Changes to a minibinder against the methyltransferase RsmD

The target was 16S rRNA (guanine(966)-N(2))-methyltransferase RsmD from Actinomycetota.

Target sequence: MAVRLMRVIAGQYRGLRIRAPRGPGTRPATGRVRESVFSALGSVVVGARVLDLYAGSGSFGIESLSRGGRSALFVERSRPALAALRSNLQFMGIGDRAEVAATTVERFVTRGEEWRRFDIVFADPPWDISSETLAGILVLVSRWMNPDAVAIVTRRAGDDAPAVSGMEVADQRRHGDAEVIRYSRE

Starting sequence of the 70-residue minibinder: NKRKEIKKELKKNAREFTQLLIFVIIKLLNADDDDDDDGKDAKDDIINVLKEMLKLLGKMVKEIKELKKQ

Predicted structure:
Amino acid sequence: MAVRLMRVIAGQYRGLRIRAPRGPGTRPATGRVRESVFSALGSVVVGARVLDLYAGSGSFGIESLSRGGRSALFVERSRPALAALRSNLQFMGIGDRAEVAATTVERFVTRGEEWRRFDIVFADPPWDISSETLAGILVLVSRWMNPDAVAIVTRRAGDDAPAVSGMEVADQRRHGDAEVIRYSRE
Amino acid sequence: NKRKEIKKELKKNAREFTQLLIFVIIKLLNADDDDDDDGKDAKDDIINVLKEMLKLLGKMVKEIKELKKQ
């Protein structure tokens, strides 16, 4: 059986391997999902301050930096995921533009520093997350989103895009077994 | 029209309050399942969300008082 290789798609780090976490656990977003997300983002990523919630290997935040993002903050708790994430950041030499918060997303969004602001938020939560829990997280994170910021949320295909006070669903697309939902500020 | 703007903001704040309340309830109902966490971190997270909900209540009280003047 072939192991699917994950690589940076475009930009400064194009073609470099993104190491996956060891063991059972997170399912990384496919290259097709990442290509679709970043094609839709276009130039919005240039100069963007990025928050990568449920970061895993860091594929969304790393791709953002490769395409000209200013900085990325990665939130991840899992020890295998953190090891892969830190290895990827070190391998690519991204240290001065990347920050890793080794904590849960729920802890981060309830205790984050109020002066921080983000232009792009990625959230790839566990697929069994309830719509109500996800909505609460998104309400909390919206306080750190600049007025023109977007949140890109992935869910299992067929799951709802929860209503989030202060945000609206700007786009929703299905890619195989995943839904990709784009929220914008109202 | 100022009255319409206040009503819109009040509805937004009420929806936000409701979504945070549901979030807190879910965390409280799942507290027994936090044995694999530090436990005390979950309590502090709930307190922080409750503080945000108190801020929203204050905003809504102010907005309701303003609507009574209009």

All structures and binding outcomes described here came from computational prediction, and none was measured.

(1) Introduced into the starting binder, Leu20→Lys gave a predicted affinity that was severely compromised. Leu20, in the binder's first helix, had rested against target Val139 and Leu140, whereas the mutant could not be placed reliably on the target. This hydrophobic patch probably could not repay the cost of stripping water from a charged side chain. The starting design remained the current lead.

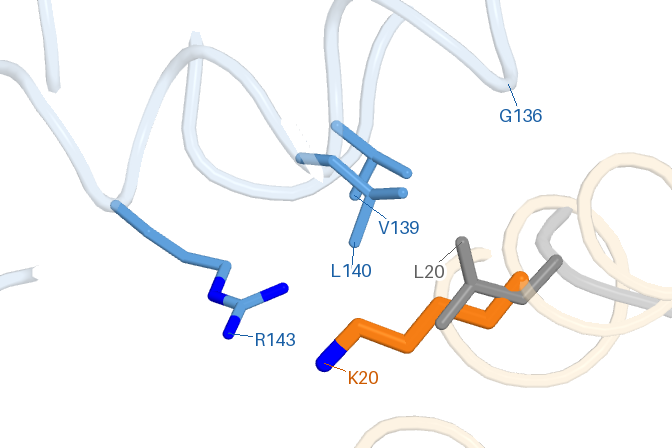
Leu20→Lys beside target Gly136, Val139, Leu140 and Arg143, with the old side chain gray, the new one orange and target residues blue. These views use one predicted model apiece and draw its polar contacts as dashes; the text follows the consensus of the predictions, so the two can differ.

(2) Grafting Lys12→Ile/Ile26→Leu/Asp37→Ser onto the current lead left its modelled grip essentially unchanged. Ile12 kept the backbone hydrogen bond to target Ser165 but lost contact with Gly166, and Leu26 lay against target Glu132 as isoleucine had. In the second helix, Ser37 gave up a salt bridge to target Arg77, suggesting that this pairing was dispensable. The changes were not kept.

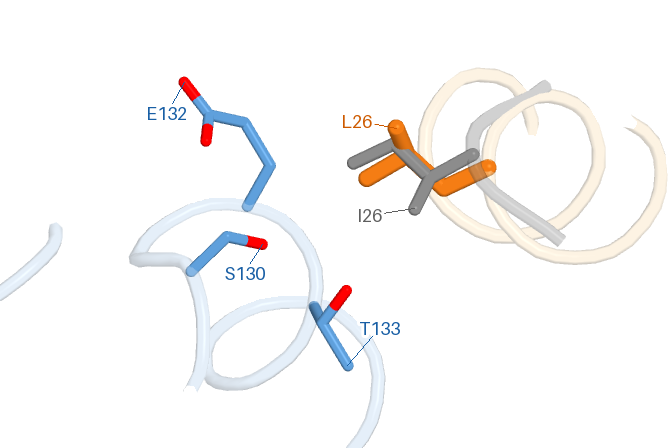
Ile26→Leu with target Ser130, Glu132 and Thr133.

(3) Judged against the current lead, the Asp36→Thr mutant's predicted hold was neither firmer nor looser. Asp36, in the second helix, had only grazed target Arg77, and threonine made no persistent contact. The neighbouring Asp37 also lost its salt bridge to Arg77, again at no evident cost. The change was set aside.

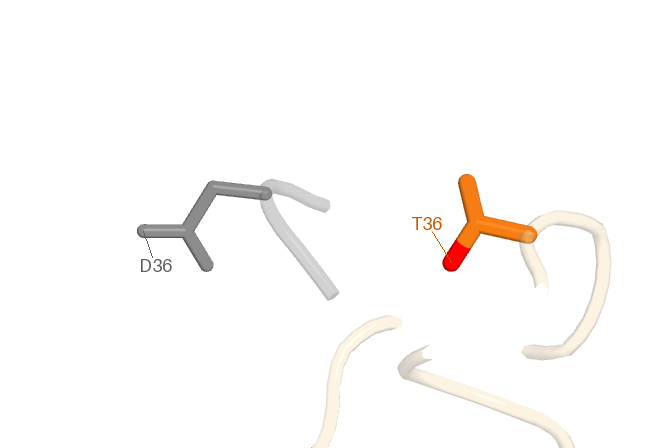
Asp36→Thr, with the previous binder superimposed on the new pose and no target residue near enough to draw.

(4) With Arg15→Lys/Asp45→Ser in the binder, computed affinity was conserved. Asp45 had formed salt bridges with target Arg107 and Arg111; serine lost both but still hydrogen-bonded to Thr110. Lys15 settled against target Ser165, which arginine had only brushed, and binder Asp38 gained a salt bridge to target Arg77. Either the lost bridges mattered little or these gains offset them. Neither change was retained.

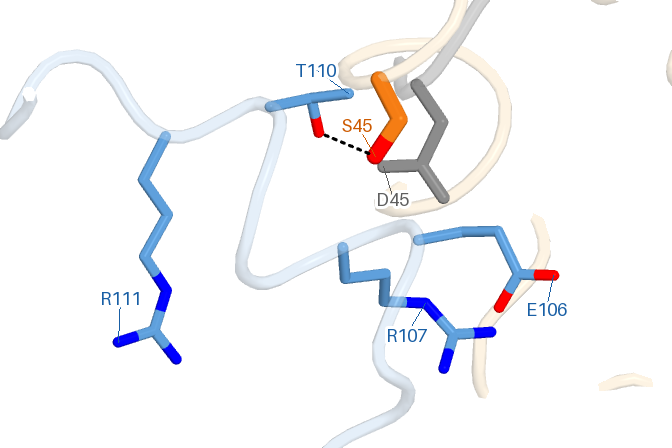
Asp45→Ser with target Glu106, Arg107, Thr110 and Arg111.

(5) Placing Glu16→Gln on the current lead greatly improved its predicted grip. Glu16, in the first helix, had contacted target Val139 and formed a salt bridge with Arg143. Glutamine kept the Val139 contact and, in place of the bridge, packed against target Ser165 and hydrogen-bonded to its backbone. An amide can donate a hydrogen bond where a carboxylate cannot, which plausibly explained the gain. The bridge from binder Asp37 to target Arg77 also disappeared. This mutant became the current lead.

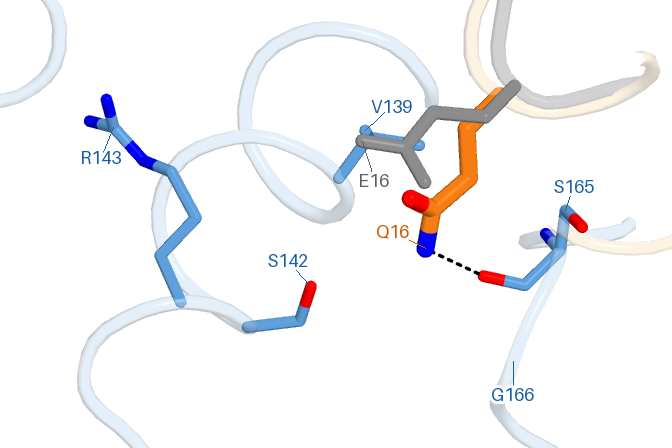
Glu16→Gln with target Val139, Ser142, Arg143, Ser165 and Gly166.

(6) Compared with the current lead, the Leu20→Tyr/Asn48→Thr mutant was predicted to hold the target far more loosely. Leu20 had contacted target Val139 and Leu140, and Asn48 had touched target Thr110, but the mutant yielded no dependable complex. Given the earlier result with lysine, a poor fit of the bulky, partly polar tyrosine seemed likely, although Thr48 could have contributed. Both changes were discarded.

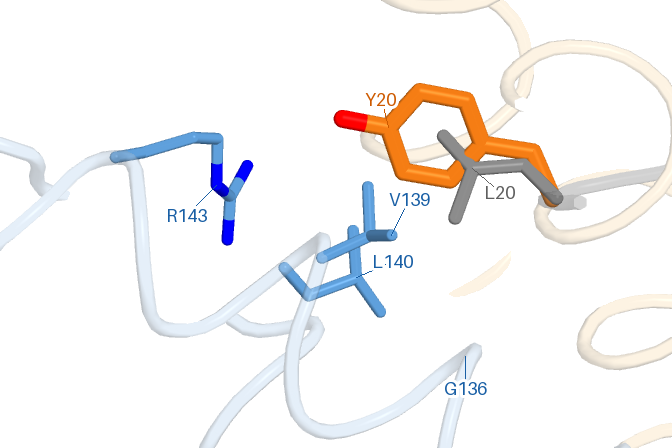
Leu20→Tyr with target Gly136, Val139, Leu140 and Arg143.

(7) Introduced together, Gln16→Tyr/Asp41→Glu gave a sharply reduced predicted affinity. Tyr16 retained contact with target Val139 and a backbone hydrogen bond with Ser165, but no longer packed against that serine. Glu41 still paired with target Arg107 but lost Asp41's links to Arg111. Elsewhere, binder Asp45 lost its Arg111 bridge and Glu52 its packing against target Arg143, while Gln19 gained contact with target Val164. With both helices disturbed, neither change could be singled out, and both were dropped.

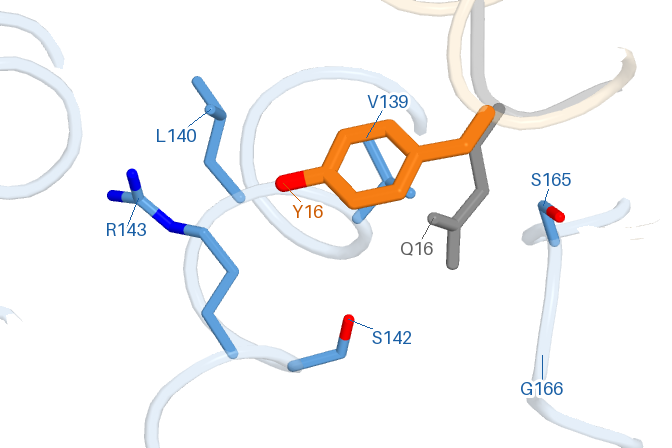
Gln16→Tyr with target Val139, Leu140, Ser142, Arg143, Ser165 and Gly166.

(8) Adding Phe23→Trp/Glu52→Ile to the current lead left its computed grip much as it was. Trp23 preserved phenylalanine's contacts with target Glu106, Thr133 and Gly136 and also reached Thr110. Ile52 exchanged a salt bridge with target Arg143 for hydrophobic contact with Leu140. Position 23 apparently had room for a larger aromatic ring, but the pair offered no net benefit and was not kept.

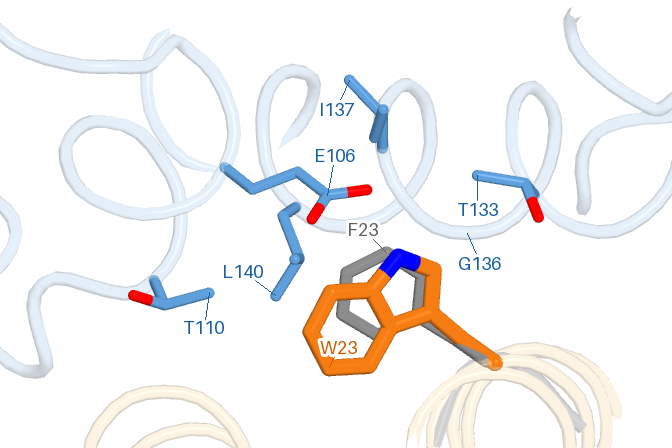
Phe23→Trp with target Glu106, Thr110, Thr133, Gly136, Ile137 and Leu140.

(9) Relative to the current lead, the Asp38→Glu mutant's expected hold was about the same. Asp38, in the second helix, had skimmed target Arg107, and the longer glutamate made only glancing contact with Arg77 and Arg107. The extra reach produced no stable pairing with either arginine, and the change was not adopted.

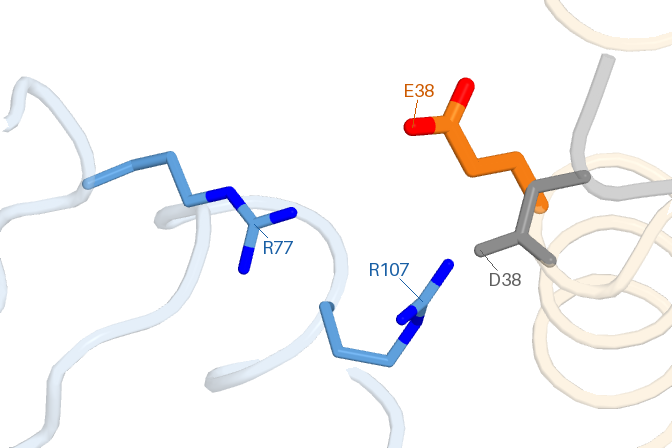
Asp38→Glu with target Arg77 and Arg107.

(10) Built into the binder, Gln16→Tyr/Asp38→Trp gave a modelled affinity that was heavily compromised. Gln16 had engaged target Val139 and Ser165, whereas Asp38 had scarcely reached Arg107; no credible bound arrangement emerged for the mutant. Both mutants carrying Tyr16 had now fared badly, suggesting that the ring was a poor substitute for the amide, although it was not tested alone. The current lead stood.

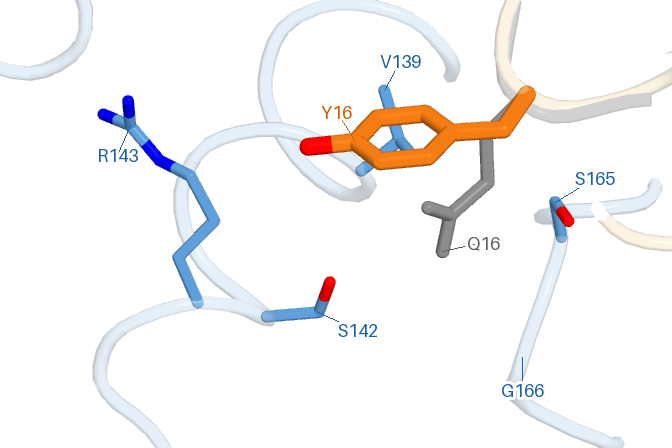
Gln16→Tyr with target Val139, Ser142, Arg143, Ser165 and Gly166.

(11) Grafting Lys12→Ala/Ile26→Val/Asp41→Leu onto the current lead greatly loosened its predicted grip. Ala12 kept the backbone hydrogen bond to target Ser165 but lost Gly166. The shorter Val26 left target Glu132 and only grazed Thr133. Leu41 lay against target Glu106 and Arg107 but could not replace aspartate's salt bridges to Arg107 and Arg111. Binder Lys27 gained packing against Glu106. Shortened side chains, lost charge pairing or both may have been responsible, and the mutant was rejected.

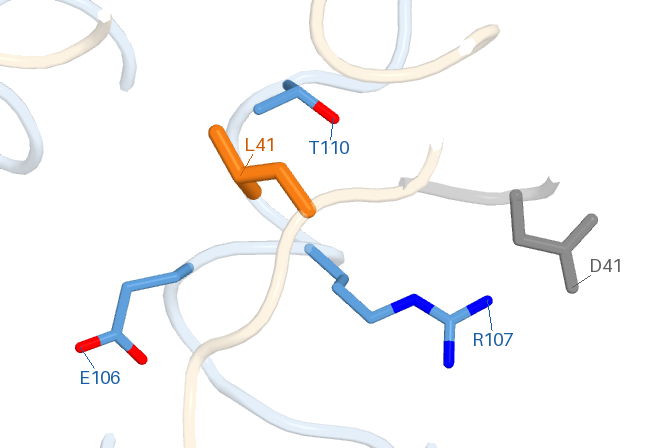
Asp41→Leu with target Glu106, Arg107 and Thr110, the previous binder superimposed on the new pose.

(12) Judged against the current lead, the Lys12→Arg/Asp38→Lys mutant's computed hold was no firmer and no looser. Arg12 reproduced lysine's contacts with target Ser165 and Gly166, while Lys38 lost the marginal contact with target Arg107. Tolerance of a reversed charge suggested that position 38 lay outside the working interface. Neither change was carried forward.

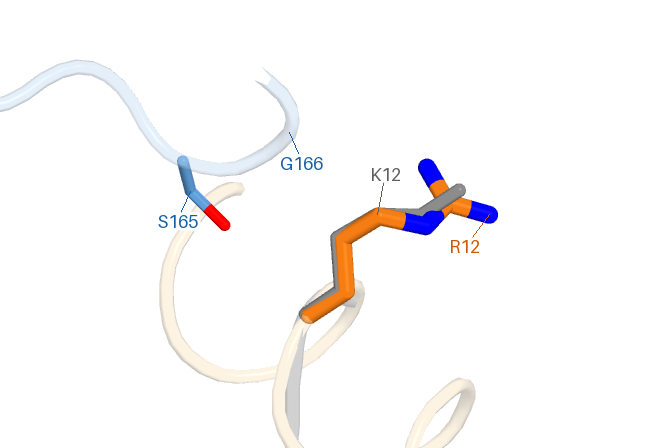
Lys12→Arg with target Ser165 and Gly166.

(13) Introduced into the binder, Gln19→Tyr/Phe23→Arg/Val49→Glu gave a far lower predicted affinity. Gln19 had hydrogen-bonded to the backbone of target Ala163 and Ser165, Phe23 had covered target Glu106, Thr133 and Gly136, and Val49 had touched target Thr110. The mutant could not be positioned with confidence. Removing the amide or putting charges at two hydrophobic positions could each have been damaging, and all three changes were discarded.

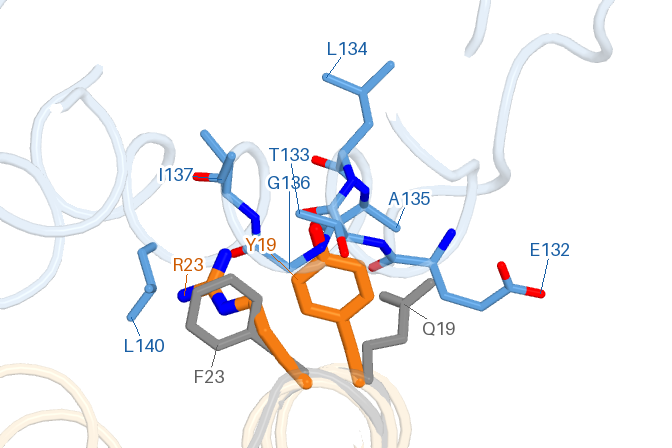
Gln19→Tyr/Phe23→Arg overlaid on the earlier design's pose, with target Glu132 through Ile137 and Leu140.

(14) Placing Ala42→Lys on the current lead left its expected grip effectively unaltered. Ala42, in the second helix, had lain just within reach of target Arg107, and lysine found no lasting partner. The long side chain presumably remained in solvent, where its charge had little effect. It was not retained.

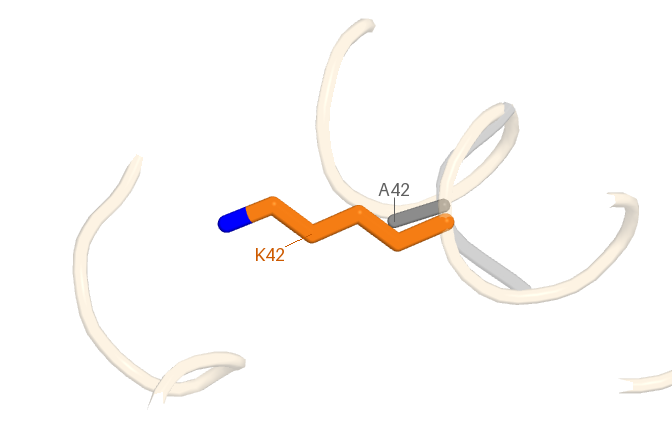
Ala42→Lys, with no target residue near enough to draw.

(15) Compared with the current lead, the Lys11→Arg/Lys12→Ile mutant's predicted hold was firmer. Lys11, in the first helix, had made no sustained contact, and arginine only brushed target Ser165. Ile12, like lysine, formed a backbone hydrogen bond to Ser165 and lay against target Gly166. These nearly identical contacts did not explain the gain, and neither change was tested alone. This mutant became the current lead.

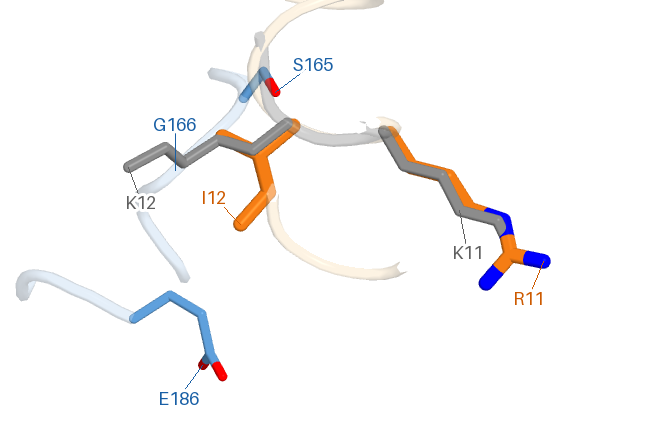
Lys11→Arg/Lys12→Ile with target Ser165, Gly166 and Glu186.

(16) Built into the binder, Arg15→Gly/Asp44→Glu/Glu52→Tyr gave an improved computed affinity. Position 15 stayed in marginal contact with target Ser165. Asp44 had no stable partner in the current lead, whereas the longer glutamate packed against target Arg111 and formed a salt bridge with it. Tyr52 lost the bridge to target Arg143 but stayed against that side chain, a common arrangement for aromatic rings. Binder Arg11 and Asp41 also gained bridges to target Glu186 and Arg107, respectively, and Leu20 reached target Gly136. Credit could not be divided among the changes, and all were kept.

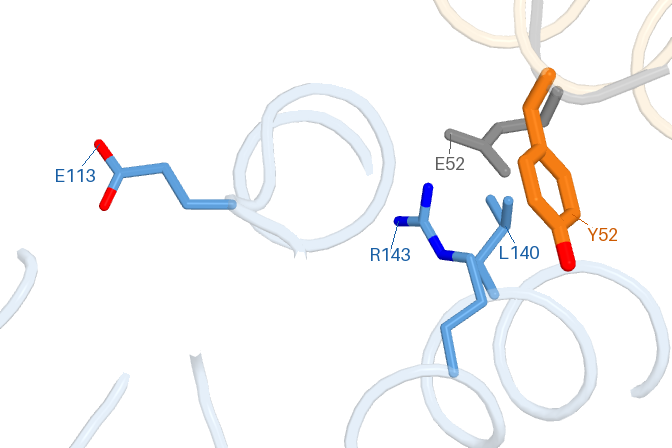
Glu52→Tyr with target Glu113, Leu140 and Arg143.

Mutant 16 was the best design overall. It carried Lys11→Arg/Lys12→Ile/Arg15→Gly/Glu16→Gln/Asp44→Glu/Glu52→Tyr, had a confidently modelled interface and was predicted to bind far better than the starting design.

Final sequence: NKRKEIKKELRINAGQFTQLLIFVIIKLLNADDDDDDDGKDAKEDIINVLKYMLKLLGKMVKEIKELKKQ

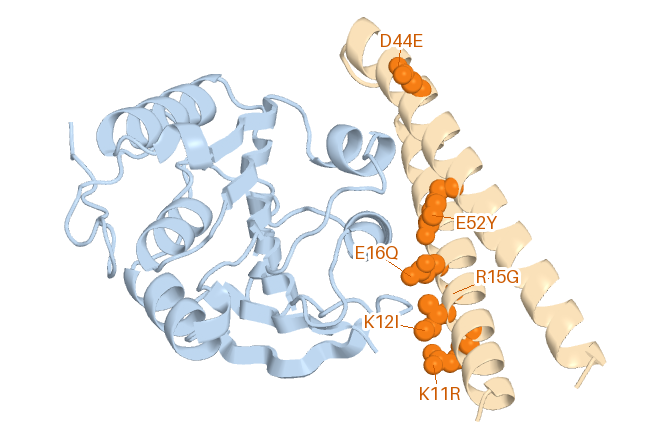
The final complex, with the target pale blue, the binder pale orange and side chains differing from the start shown as orange spheres.

The predictions favored a first helix combining neutral amides with hydrophobic packing. The clearest preference was for glutamine at binder position 16, which joined Gln19 in bonding to the backbone of the target loop from Ala163 to Ser165. Leucine at 20 suited target Val139 and Leu140. Phenylalanine or tryptophan at 23 fitted over target Thr133 and Gly136, and isoleucine or leucine at 26 reached target Glu132. Position 12 bonded through backbone and accepted several side chains, with Ile12 favored alongside Arg11.

On the second helix, the predictions favored acidic residues facing target Arg107 and Arg111, notably Asp41 and Glu44, with Val49 beside target Thr110 and Tyr52 against target Arg143, although this evidence came from combined changes. Position 45 tolerated serine, and positions 36 to 38 and 42 offered little. Lysine at 20 was disfavored on its own. Tyrosine at 16, 19 or 20, charges at 23 or 49, replacement of Asp41, and alanine at 12 with valine at 26 occurred only in combinations predicted to bind far worse, and so were best avoided without being individually shown to do harm.